# Editing an antibody Fv against UPF0342 protein GK0640

The target is UPF0342 protein GK0640 from Geobacillus kaustophilus.

Target sequence: MSEPLHALAKQLEQAIRASEPFQQLKRAYEDVRRDETAYRMFANVRDIQLQLHEKQMRGAAILPDEIEQAQKAMALAQQNEKLARLMALEQQMSMTIAEVQQIAMKPLEELHRSFMEGR

Starting Fv, numbered sequentially along each chain: VH: QVQLVQSGAEVKKPGASVKVSCKASGYNIATYALNWMRQAPGQGLEWMGWILRVVDIIKYADKFQGRVTFTLDTSISTAYMELSRLRSDDTAVYYCARNSLGVIAPAYWGQGTLVTVSS VL: DVVMTQSPLSLPVTLGQPASISCRSSQSLLDSKGNTYLHWYLQKPGQSPQLLIYKVSNRASGVPDRFSGSGSGTDFTLKISRVEAEDVGVYYCMQNLHSPYTFGQGTKLEIK

Predicted complex (target, then binder):
Amino acid sequence: MSEPLHALAKQLEQAIRASEPFQQLKRAYEDVRRDETAYRMFANVRDIQLQLHEKQMRGAAILPDEIEQAQKAMALAQQNEKLARLMALEQQMSMTIAEVQQIAMKPLEELHRSFMEGR
Amino acid sequence: QVQLVQSGAEVKKPGASVKVSCKASGYNIATYALNWMRQAPGQGLEWMGWILRVVDIIKYADKFQGRVTFTLDTSISTAYMELSRLRSDDTAVYYCARNSLGVIAPAYWGQGTLVTVSS
Amino acid sequence: DVVMTQSPLSLPVTLGQPASISCRSSQSLLDSKGNTYLHWYLQKPGQSPQLLIYKVSNRASGVPDRFSGSGSGTDFTLKISRVEAEDVGVYYCMQNLHSPYTFGQGTKLEIK
């Protein structure tokens, strides 16, 4: 049973890799990598994200100055043209992936809904 | 000019769900923490949580954990709060409110959305 | 949860006179860096809350200088040096150092 699903998942992976949005995203990453200033700003935003995620996973409070730090870092990053482009492309890809996930989850969601509504 | 405009009033039955929208203008909705609060008729304010899309962090107040979901659709600059399994004591005006840079408190508020839960 | 206790809950004031509202938190609102996360809001009749004072004593943009905040630790005060008709509404203190963020019960200011 999982072998057919695995094969389809591999086809989806290849379709994503071949897609123009993915190729644009790949080029945007390369542009940032080659620009030391853009790369350091990206790394700073990423480090903040990872620190906050780790605190959330362990149940620790996220403090007001940590929220402020994240907001300031992003505001600064958005002024960099290469980072602004990278973030826009990441958002587009993230939305595409979320749509795929929603489609894949439909049968389970429908099953749960039918069980609860139909008794 | 930062502005938050919320969806209109709703009347719901116990056990249903409600989804309140909050459309942002004058800023990038992904960059600042957006809080959700509610106010039962004749009562004080209650914080429900916040979402900060730039670092992909959502914090729900424990009281609402498992019943509330915050989402953002940045393509239309709109945030959503969905509250499920409604009961009569969920009757309230619901507010979205954005933090301001340097202030670290909800500074820009939507006009509020009355949700009435009655049998 | 941090309990925010306001006093008084009802405050009738003669126009032009001073007013004072107390707020006490059940826990310190001071962080390790010296910031104190106590804020004041005004909700005018039929309106959304508006930020008046942030971090104890800082006036938000556009707030008249007749509003001032003070306090430390767990005890805080909002003062209005000279009440005007537009100051009518419900005043809330709010803390956002500890999760969940919490508000006081509100103080209804009225002109008598």
């Amino acid at each position: 049973m999982s072998e057919p699903l695995h094969a389809l998942a591999k086809q989806l992976e290849q379709a994503i890799r071949a897609s123009e949005p993915f190729q644009q995203l790949k080029r945007a990453y390369e542009d940032v990598r080659r620009d030391e200033t853009a790369y350091r700003m990206f790394a700073n935003v990423r480090d903040i994200q990872l620190q906050l995620h780790e605190k959330q996973m362990r149940g620790a409070a996220i403090l007001p100055d940590e929220i402020e730090q994240a907001q300031k870092a992003m505001a600064l990053a958005q002024q960099n043209e290469k980072l602004a482009r990278l973030m826009a492309l990441e958002q587009q890809m993230s939305m595409t992936i979320a749509e795929v996930q929603q489609i894949a989850m439909k049968p389970l969601e429908e099953l749960h809904r039918s069980f609860m509504e139909g008794r | 000019q930062v502005q938050l405009v919320q969806s209109g009033a709703e009347v719901k039955k116990p056990g249903a769900s409600v989804k309140v929208s909050c459309k942002a203008s004058g800023y990038n909705i992904a960059t600042y923490a957006l809080n959700w609060m509610r106010q039962a008729p004749g009562q004080g304010l209650e914080w429900m949580g916040w979402i900060l899309r730039v670092v992909d962090i959502i914090k729900y107040a424990d009281k609402f954990q498992g019943r509330v979901t915050f989402t953002l659709d940045t393509s239309i600059s709109t945030a959503y709060m969905e509250l499920s399994r409604l009961r009569s004591d969920d009757t309230a005006v619901y507010y979205c409110a954005r933090n301001s840079l340097g202030v670290i408190a909800p500074a820009y508020w939507g006009q509020g959305t009355l949700v009435t839960v009655s049998s | 949860d941090v309990v925010m206790t306001q006093s008084p809950l009802s405050l009738p004031v003669t126009l032009g006179q001073p007013a004072s509202i107390s707020c006490r938190s059940s826990q310190s609102l001071l962080d390790s860096k010296g910031n104190t996360y106590l804020h004041w809001y005004l909700q005018k009749p039929g309106q959304s809350p508006q930020l008046l004072i942030y971090k104890v004593s800082n006036r938000a943009s556009g707030v008249p200088d007749r509003f001032s905040g003070s306090g430390s630790g767990t005890d805080f005060t909002l003062k209005i040096s000279r009440v005007e008709a537009e100051d009518v509404g419900v005043y809330y203190c709010m803390q956002n150092l500890h999760s969940p963020y919490t508000f006081g019960q509100g103080t209804k200011l009225e002109i008598k």

All structures and binding changes here are computed predictions, not lab measurements.

## Design 1: heavy S100H and G102Y

The S100H/G102Y variant is predicted to bind about as well as its parent, the starting Fv. Heavy His100 gains a backbone hydrogen bond to target Gln71, while heavy Tyr102 trades glycine's backbone bond to target Glu68 for packing against Lys72. Gains and losses may cancel, and neither edit is kept.

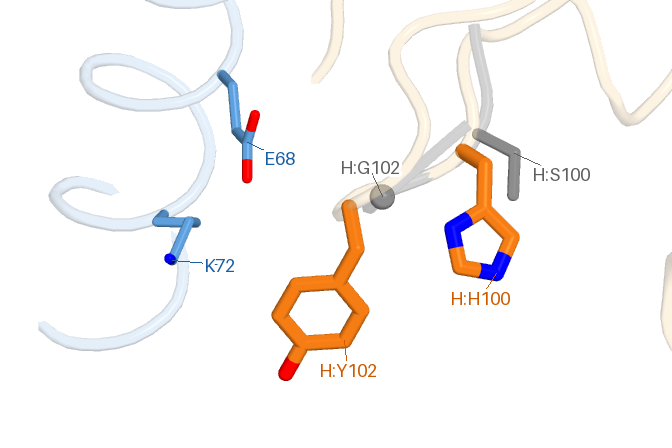
Heavy G102Y and S100H near target Glu68 and Lys72, with old side chains gray, new ones orange and target residues blue. Dashes in these pictures mark polar contacts in a single prediction; the description keeps to bonds found in a majority of the models.

## Design 2: heavy V55M, light K33Y and L97W

Taken together, these edits appear binding-neutral in the model. Heavy Met55 reaches target Ala70, and light Trp97 lies against target Leu63 and Pro64. Light Tyr33, however, gives up lysine's salt bridge to target Asp65, which may offset the added packing. The parent stays.

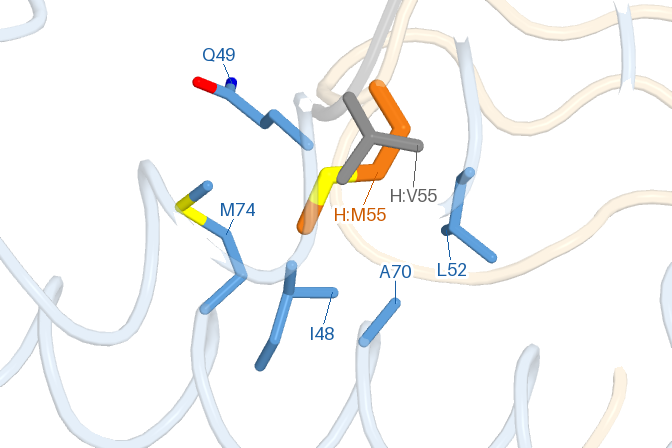
Heavy V55M among target Ile48, Gln49, Leu52, Ala70 and Met74.

## Design 3: heavy V54I, light N96I and L97R

Against the target, this variant is predicted to perform worse than the parent. Heavy Ile54 reaches target Met87, but neighboring heavy Val55 loses its bond to target Gln49 and its packing on Leu52. Both light positions still only graze the target, and arginine's charge may be unwelcome beside nonpolar target Leu63 and Pro64. The edits are dropped.

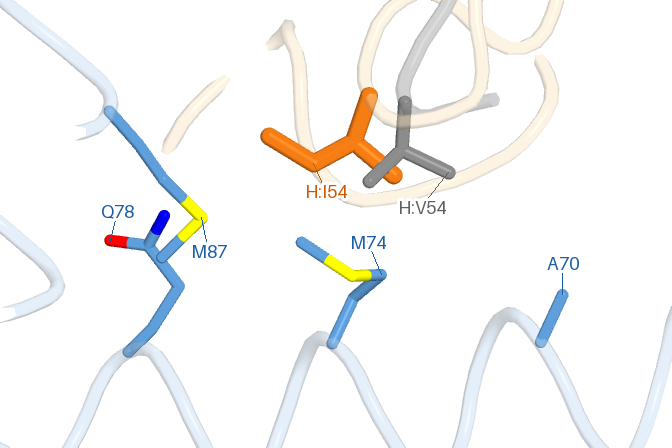
Heavy V54I with target Ala70, Met74, Gln78 and Met87.

## Design 4: heavy L52F, light Y37L and S99V

In the computational screen, this set is predicted to strengthen binding slightly. Heavy Leu52 only skims target Ile67, Ala70 and Gln71, whereas the broader phenylalanine ring packs against all three. Light Leu37 keeps tyrosine's contact with target Pro64, and light position 99 stays off the interface. The ring is the likeliest contributor, though it is not tested alone. All three edits enter the new parent.

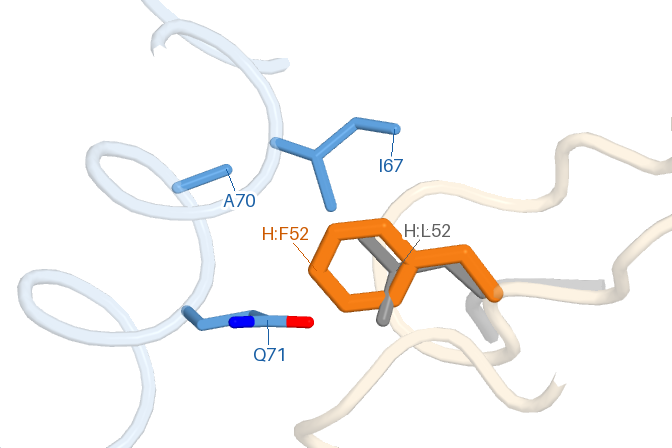
Heavy L52F beside target Ile67, Ala70 and Gln71.

## Design 5: heavy N28T and I104N, light A60V

This variant is expected to bind about as well as the parent. Heavy Thr28 loses asparagine's hydrogen bond to target Gln78, while heavy Asn104 gains one to target Glu68 and keeps isoleucine's contact with Pro64. That looks like an even trade, since light position 60 makes no lasting contact. Nothing carries forward.

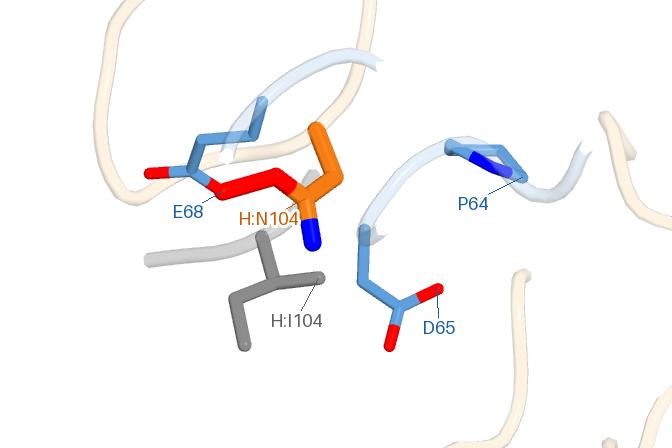
Heavy I104N near target Pro64, Asp65 and Glu68.

## Design 6: heavy A33V and L101F, light L37A

As a group, these edits appear neutral for predicted binding. Heavy Phe101 extends from target Lys72 to Ala75 and Leu76, but the shorter light Ala37 loses target Pro64. Heavy Val33 preserves the backbone bond to target Gln71. The extra aromatic surface brings no net gain here, so the parent stands.

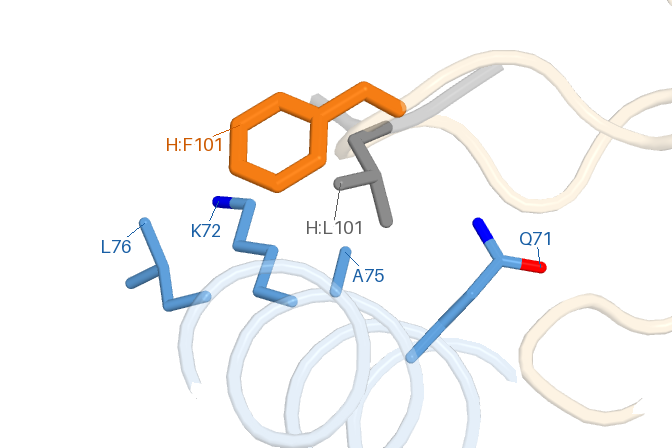
Heavy L101F by target Gln71, Lys72, Ala75 and Leu76, with the old binder overlaid on the new pose.

## Design 7: heavy V55S, I57Q and L101Y

Against the target, this variant is predicted to perform far worse than the parent, and it is discarded. No reliable pose emerges, so only the old contacts offer clues. Heavy Val55 and Ile57 both cover target Leu52, and heavy Ile57 also meets target Ile62. Making both polar plausibly removes a hydrophobic anchor, although replacing heavy Leu101 beside target Lys72 could contribute.

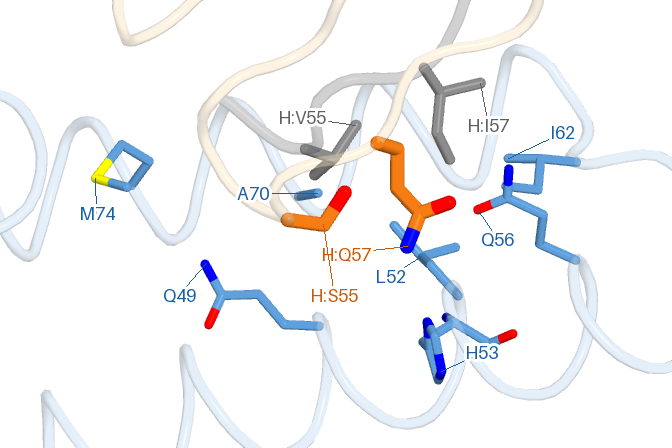
Heavy I57Q and V55S with target Gln49, Leu52, His53, Gln56 and Ile62.

## Design 8: heavy D56E and I58M, light K33A

The screen predicts that these edits leave binding unchanged. Heavy position 56 remains peripheral, and heavy Met58 retains the bond to target Gln56, which needs only its backbone. Light Ala33 loses most of lysine's contact with target Asp65, suggesting that this contact is dispensable. The parent is retained.

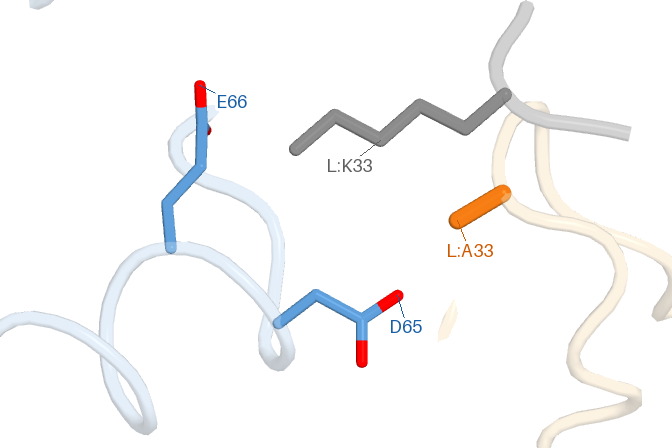
Light K33A near target Asp65 and Glu66.

## Design 9: heavy A33P, I57L and I104L

This variant is predicted to bind slightly worse and is set aside. Heavy Pro33 packs against target Ile67 but loses the backbone bond to Gln71, consistent with proline lacking an amide hydrogen. Heavy Leu57, branched differently from isoleucine, lets go of target His53 and Ile62. Heavy Leu104 adds contact with target Glu68, apparently too little to compensate.

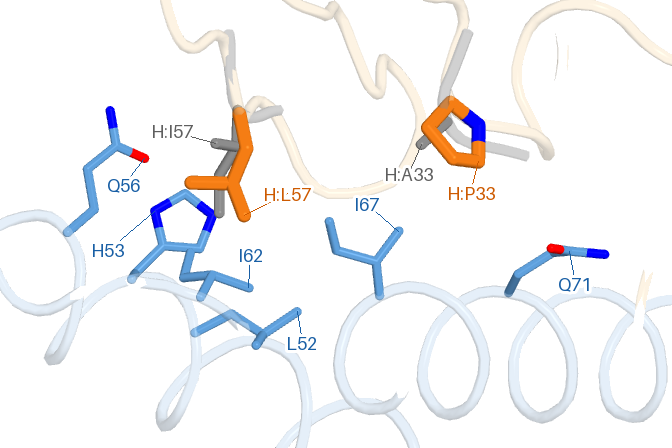
Heavy I57L and A33P with target Leu52, His53, Gln56, Ile62, Ile67 and Gln71.

## Design 10: heavy V54M and I104A

Taken as a pair, V54M and I104A appear to favor binding in the model. Long, flexible heavy Met54 keeps valine's contact with target Met74 and extends to Met87. Heavy Ala104 packs against target Pro64, Ile67 and Glu68, with a backbone bond to Glu68. Nearby, heavy Asn99 and Ser100 gain hydrogen bonds to target Gln71, so the smaller side chain may let CDR-H3 settle closer.

Heavy Ile54 also reaches target Met87 in design 3, so that contact alone is no guarantee. Neither edit is isolated, and both join the parent.

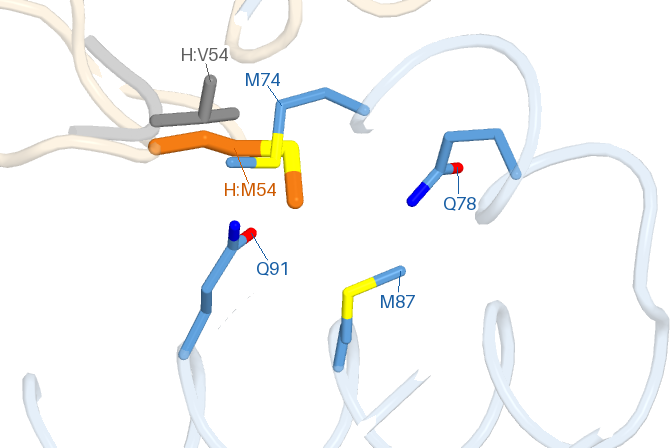
Heavy V54M among target Met74, Gln78, Met87 and Gln91.

## Design 11: heavy F52W, I57S and L101Q

Against the target, this variant's computed performance is worse than the parent's. Heavy Trp52, despite its size, loses phenylalanine's contact with target Met74. Small, polar heavy Ser57 leaves target Leu52 and hardly reaches Ile62, while heavy Gln101 loses the backbone bond to target Gln71. Any of these could matter, and none of the edits is kept.

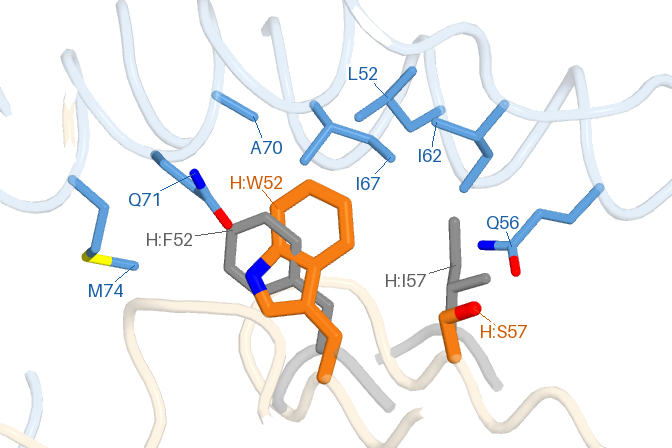
Heavy F52W and I57S with target Leu52, Gln56, Ile62, Ile67 and Met74.

## Design 12: heavy T31I, M54V and N99L

In the screen, this set is predicted to weaken binding, so the parent stays. Heavy Leu99 packs against target Ile67 and Gln71 but cannot supply asparagine's side-chain hydrogen bond. The backbone bonds from heavy Ser100 and Leu101 to target Gln71 also vanish, suggesting an interdependent network. Meanwhile, heavy Val54 falls short of target Met87, and heavy Ile31 exchanges target Gln78 for Ala75.

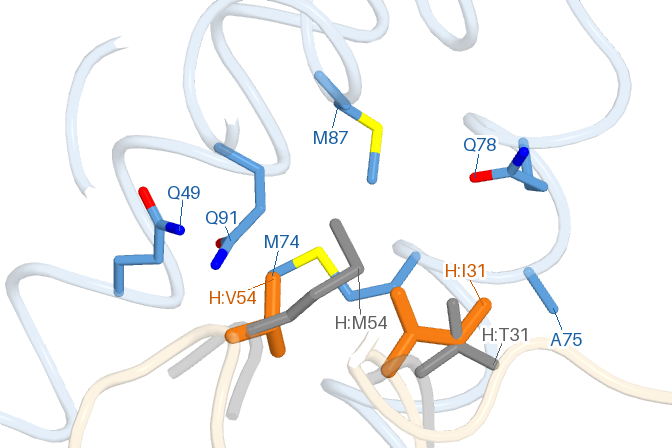
Heavy T31I and M54V near target Met74, Ala75, Gln78 and Met87.

## Design 13: heavy N28T, light A60L

The N28T/A60L variant is modelled as binding about as well as the parent and is not adopted. Heavy Thr28 replaces the hydrogen bond to target Gln78 with packing, and light position 60 remains out of contact. As in design 5, that bond seems optional.

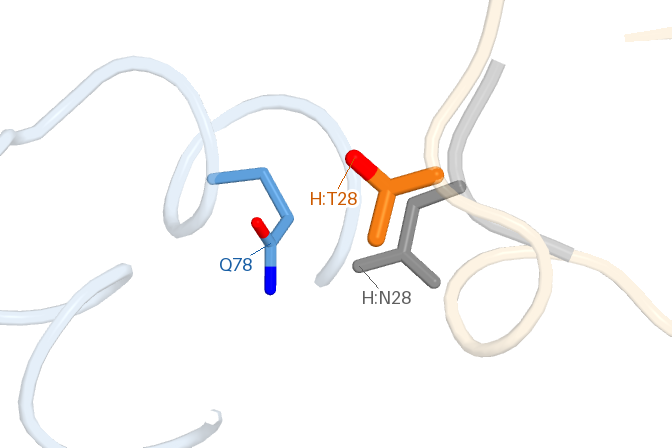
Heavy N28T beside target Gln78.

## Design 14: heavy F52L, M54V and A104P

Together, these edits appear to disfavor binding in the prediction. Heavy Leu52 holds only target Ile67, and heavy Val54 again loses target Met87. Heavy Pro104 gives up alanine's backbone bond to target Glu68 and most of its packing, and heavy Asn99 loses its bond to target Gln71. The center of the interface seems to loosen, and the edits are dropped.

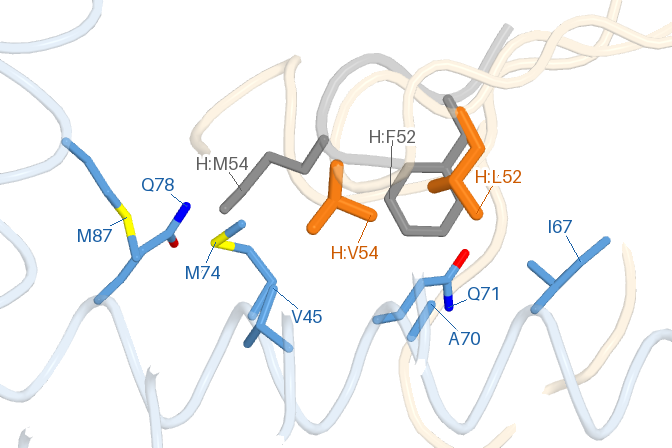
Heavy M54V and F52L with target Ile67, Ala70, Gln71, Met74 and Met87.

## Design 15: heavy W50I, D56L and L101E

Against the target, this variant is predicted to perform on par with the parent, which stays. Heavy Ile50 withdraws from target Ile67, heavy Glu101 only brushes target Gln71, and heavy Leu56 gains a backbone bond to target Gln56. Heavy Ile57 also loses some packing, so the contacts do not readily explain the tie.

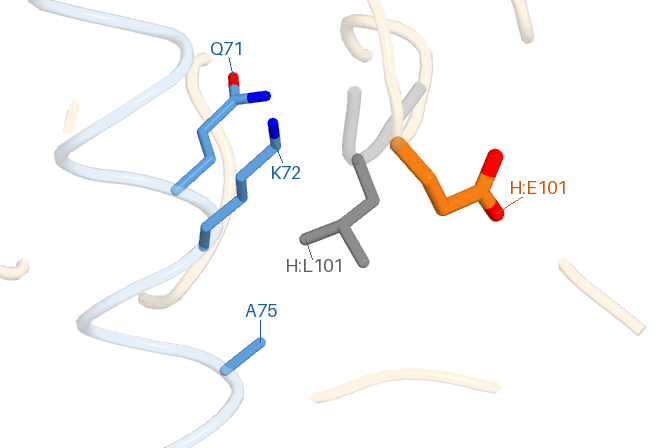
Heavy L101E near target Gln71, Lys72 and Ala75.

## Design 16: heavy N28T and L34M, light L37G

The screen predicts slightly stronger binding for this set, and all three edits are kept. Heavy Thr28 again swaps a bond to target Gln78 for packing, and heavy position 34 stays off the interface. Light Gly37 gives up target Pro64, which light Asn96 picks up, while light Asp31 ends up near the like-charged target Asp65. Both earlier designs with N28T are ties, so the other edits may be adjusting the loops, but the contacts give no clear cause.

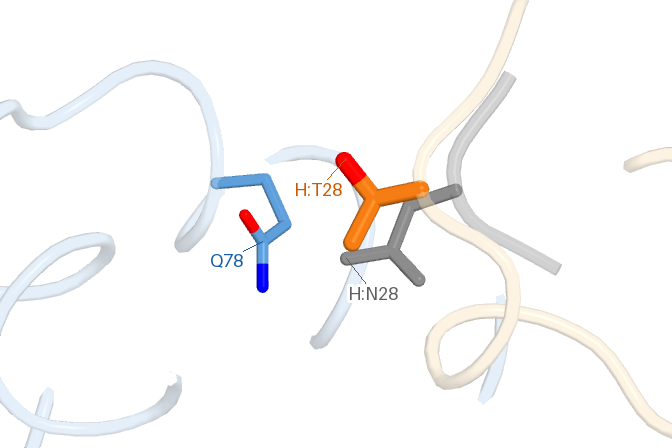
Heavy N28T next to target Gln78.

## What this target wants from a binder

Design 16 is the best overall, predicted to bind far better than the starting Fv, with moderate confidence in the modelled interface. It carries heavy N28T, L34M, L52F, V54M and I104A, plus light Y37G and S99V.

Final Fv: VH: QVQLVQSGAEVKKPGASVKVSCKASGYTIATYAMNWMRQAPGQGLEWMGWIFRMVDIIKYADKFQGRVTFTLDTSISTAYMELSRLRSDDTAVYYCARNSLGVAAPAYWGQGTLVTVSS VL: DVVMTQSPLSLPVTLGQPASISCRSSQSLLDSKGNTGLHWYLQKPGQSPQLLIYKVSNRASGVPDRFSGSGSGTDFTLKISRVEAEDVGVYYCMQNLHVPYTFGQGTKLEIK

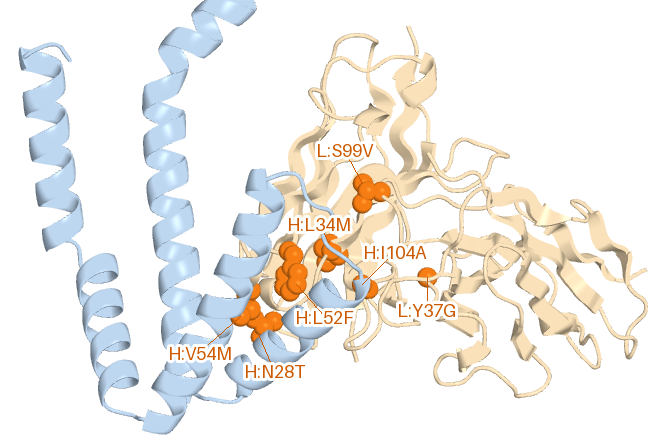
The final complex, with the target pale blue, the binder pale orange and side chains that differ from the start as orange spheres.

Every design combines edits, so preferences at single positions are inferences. The predictions favor a hydrophobic CDR-H2: heavy Phe52 against target Ile67, Ala70, Gln71 and Met74, heavy Met54 against target Met74 and Met87, and heavy Val55 and Ile57 over the target Leu52/Ile62 patch.

They also favor hydrogen bonds around target Gln71, from heavy Asn99 and the backbones of heavy Ala33, Ser100 and Leu101, with a small heavy Ala104 bonding to target Glu68. Heavy 28 and light 33 and 37 look more tolerant.

The predictions argue against polar side chains at heavy 55 and 57, proline at heavy 33 or 104, leucine at heavy 99, and shrinking heavy 52 and 54 again.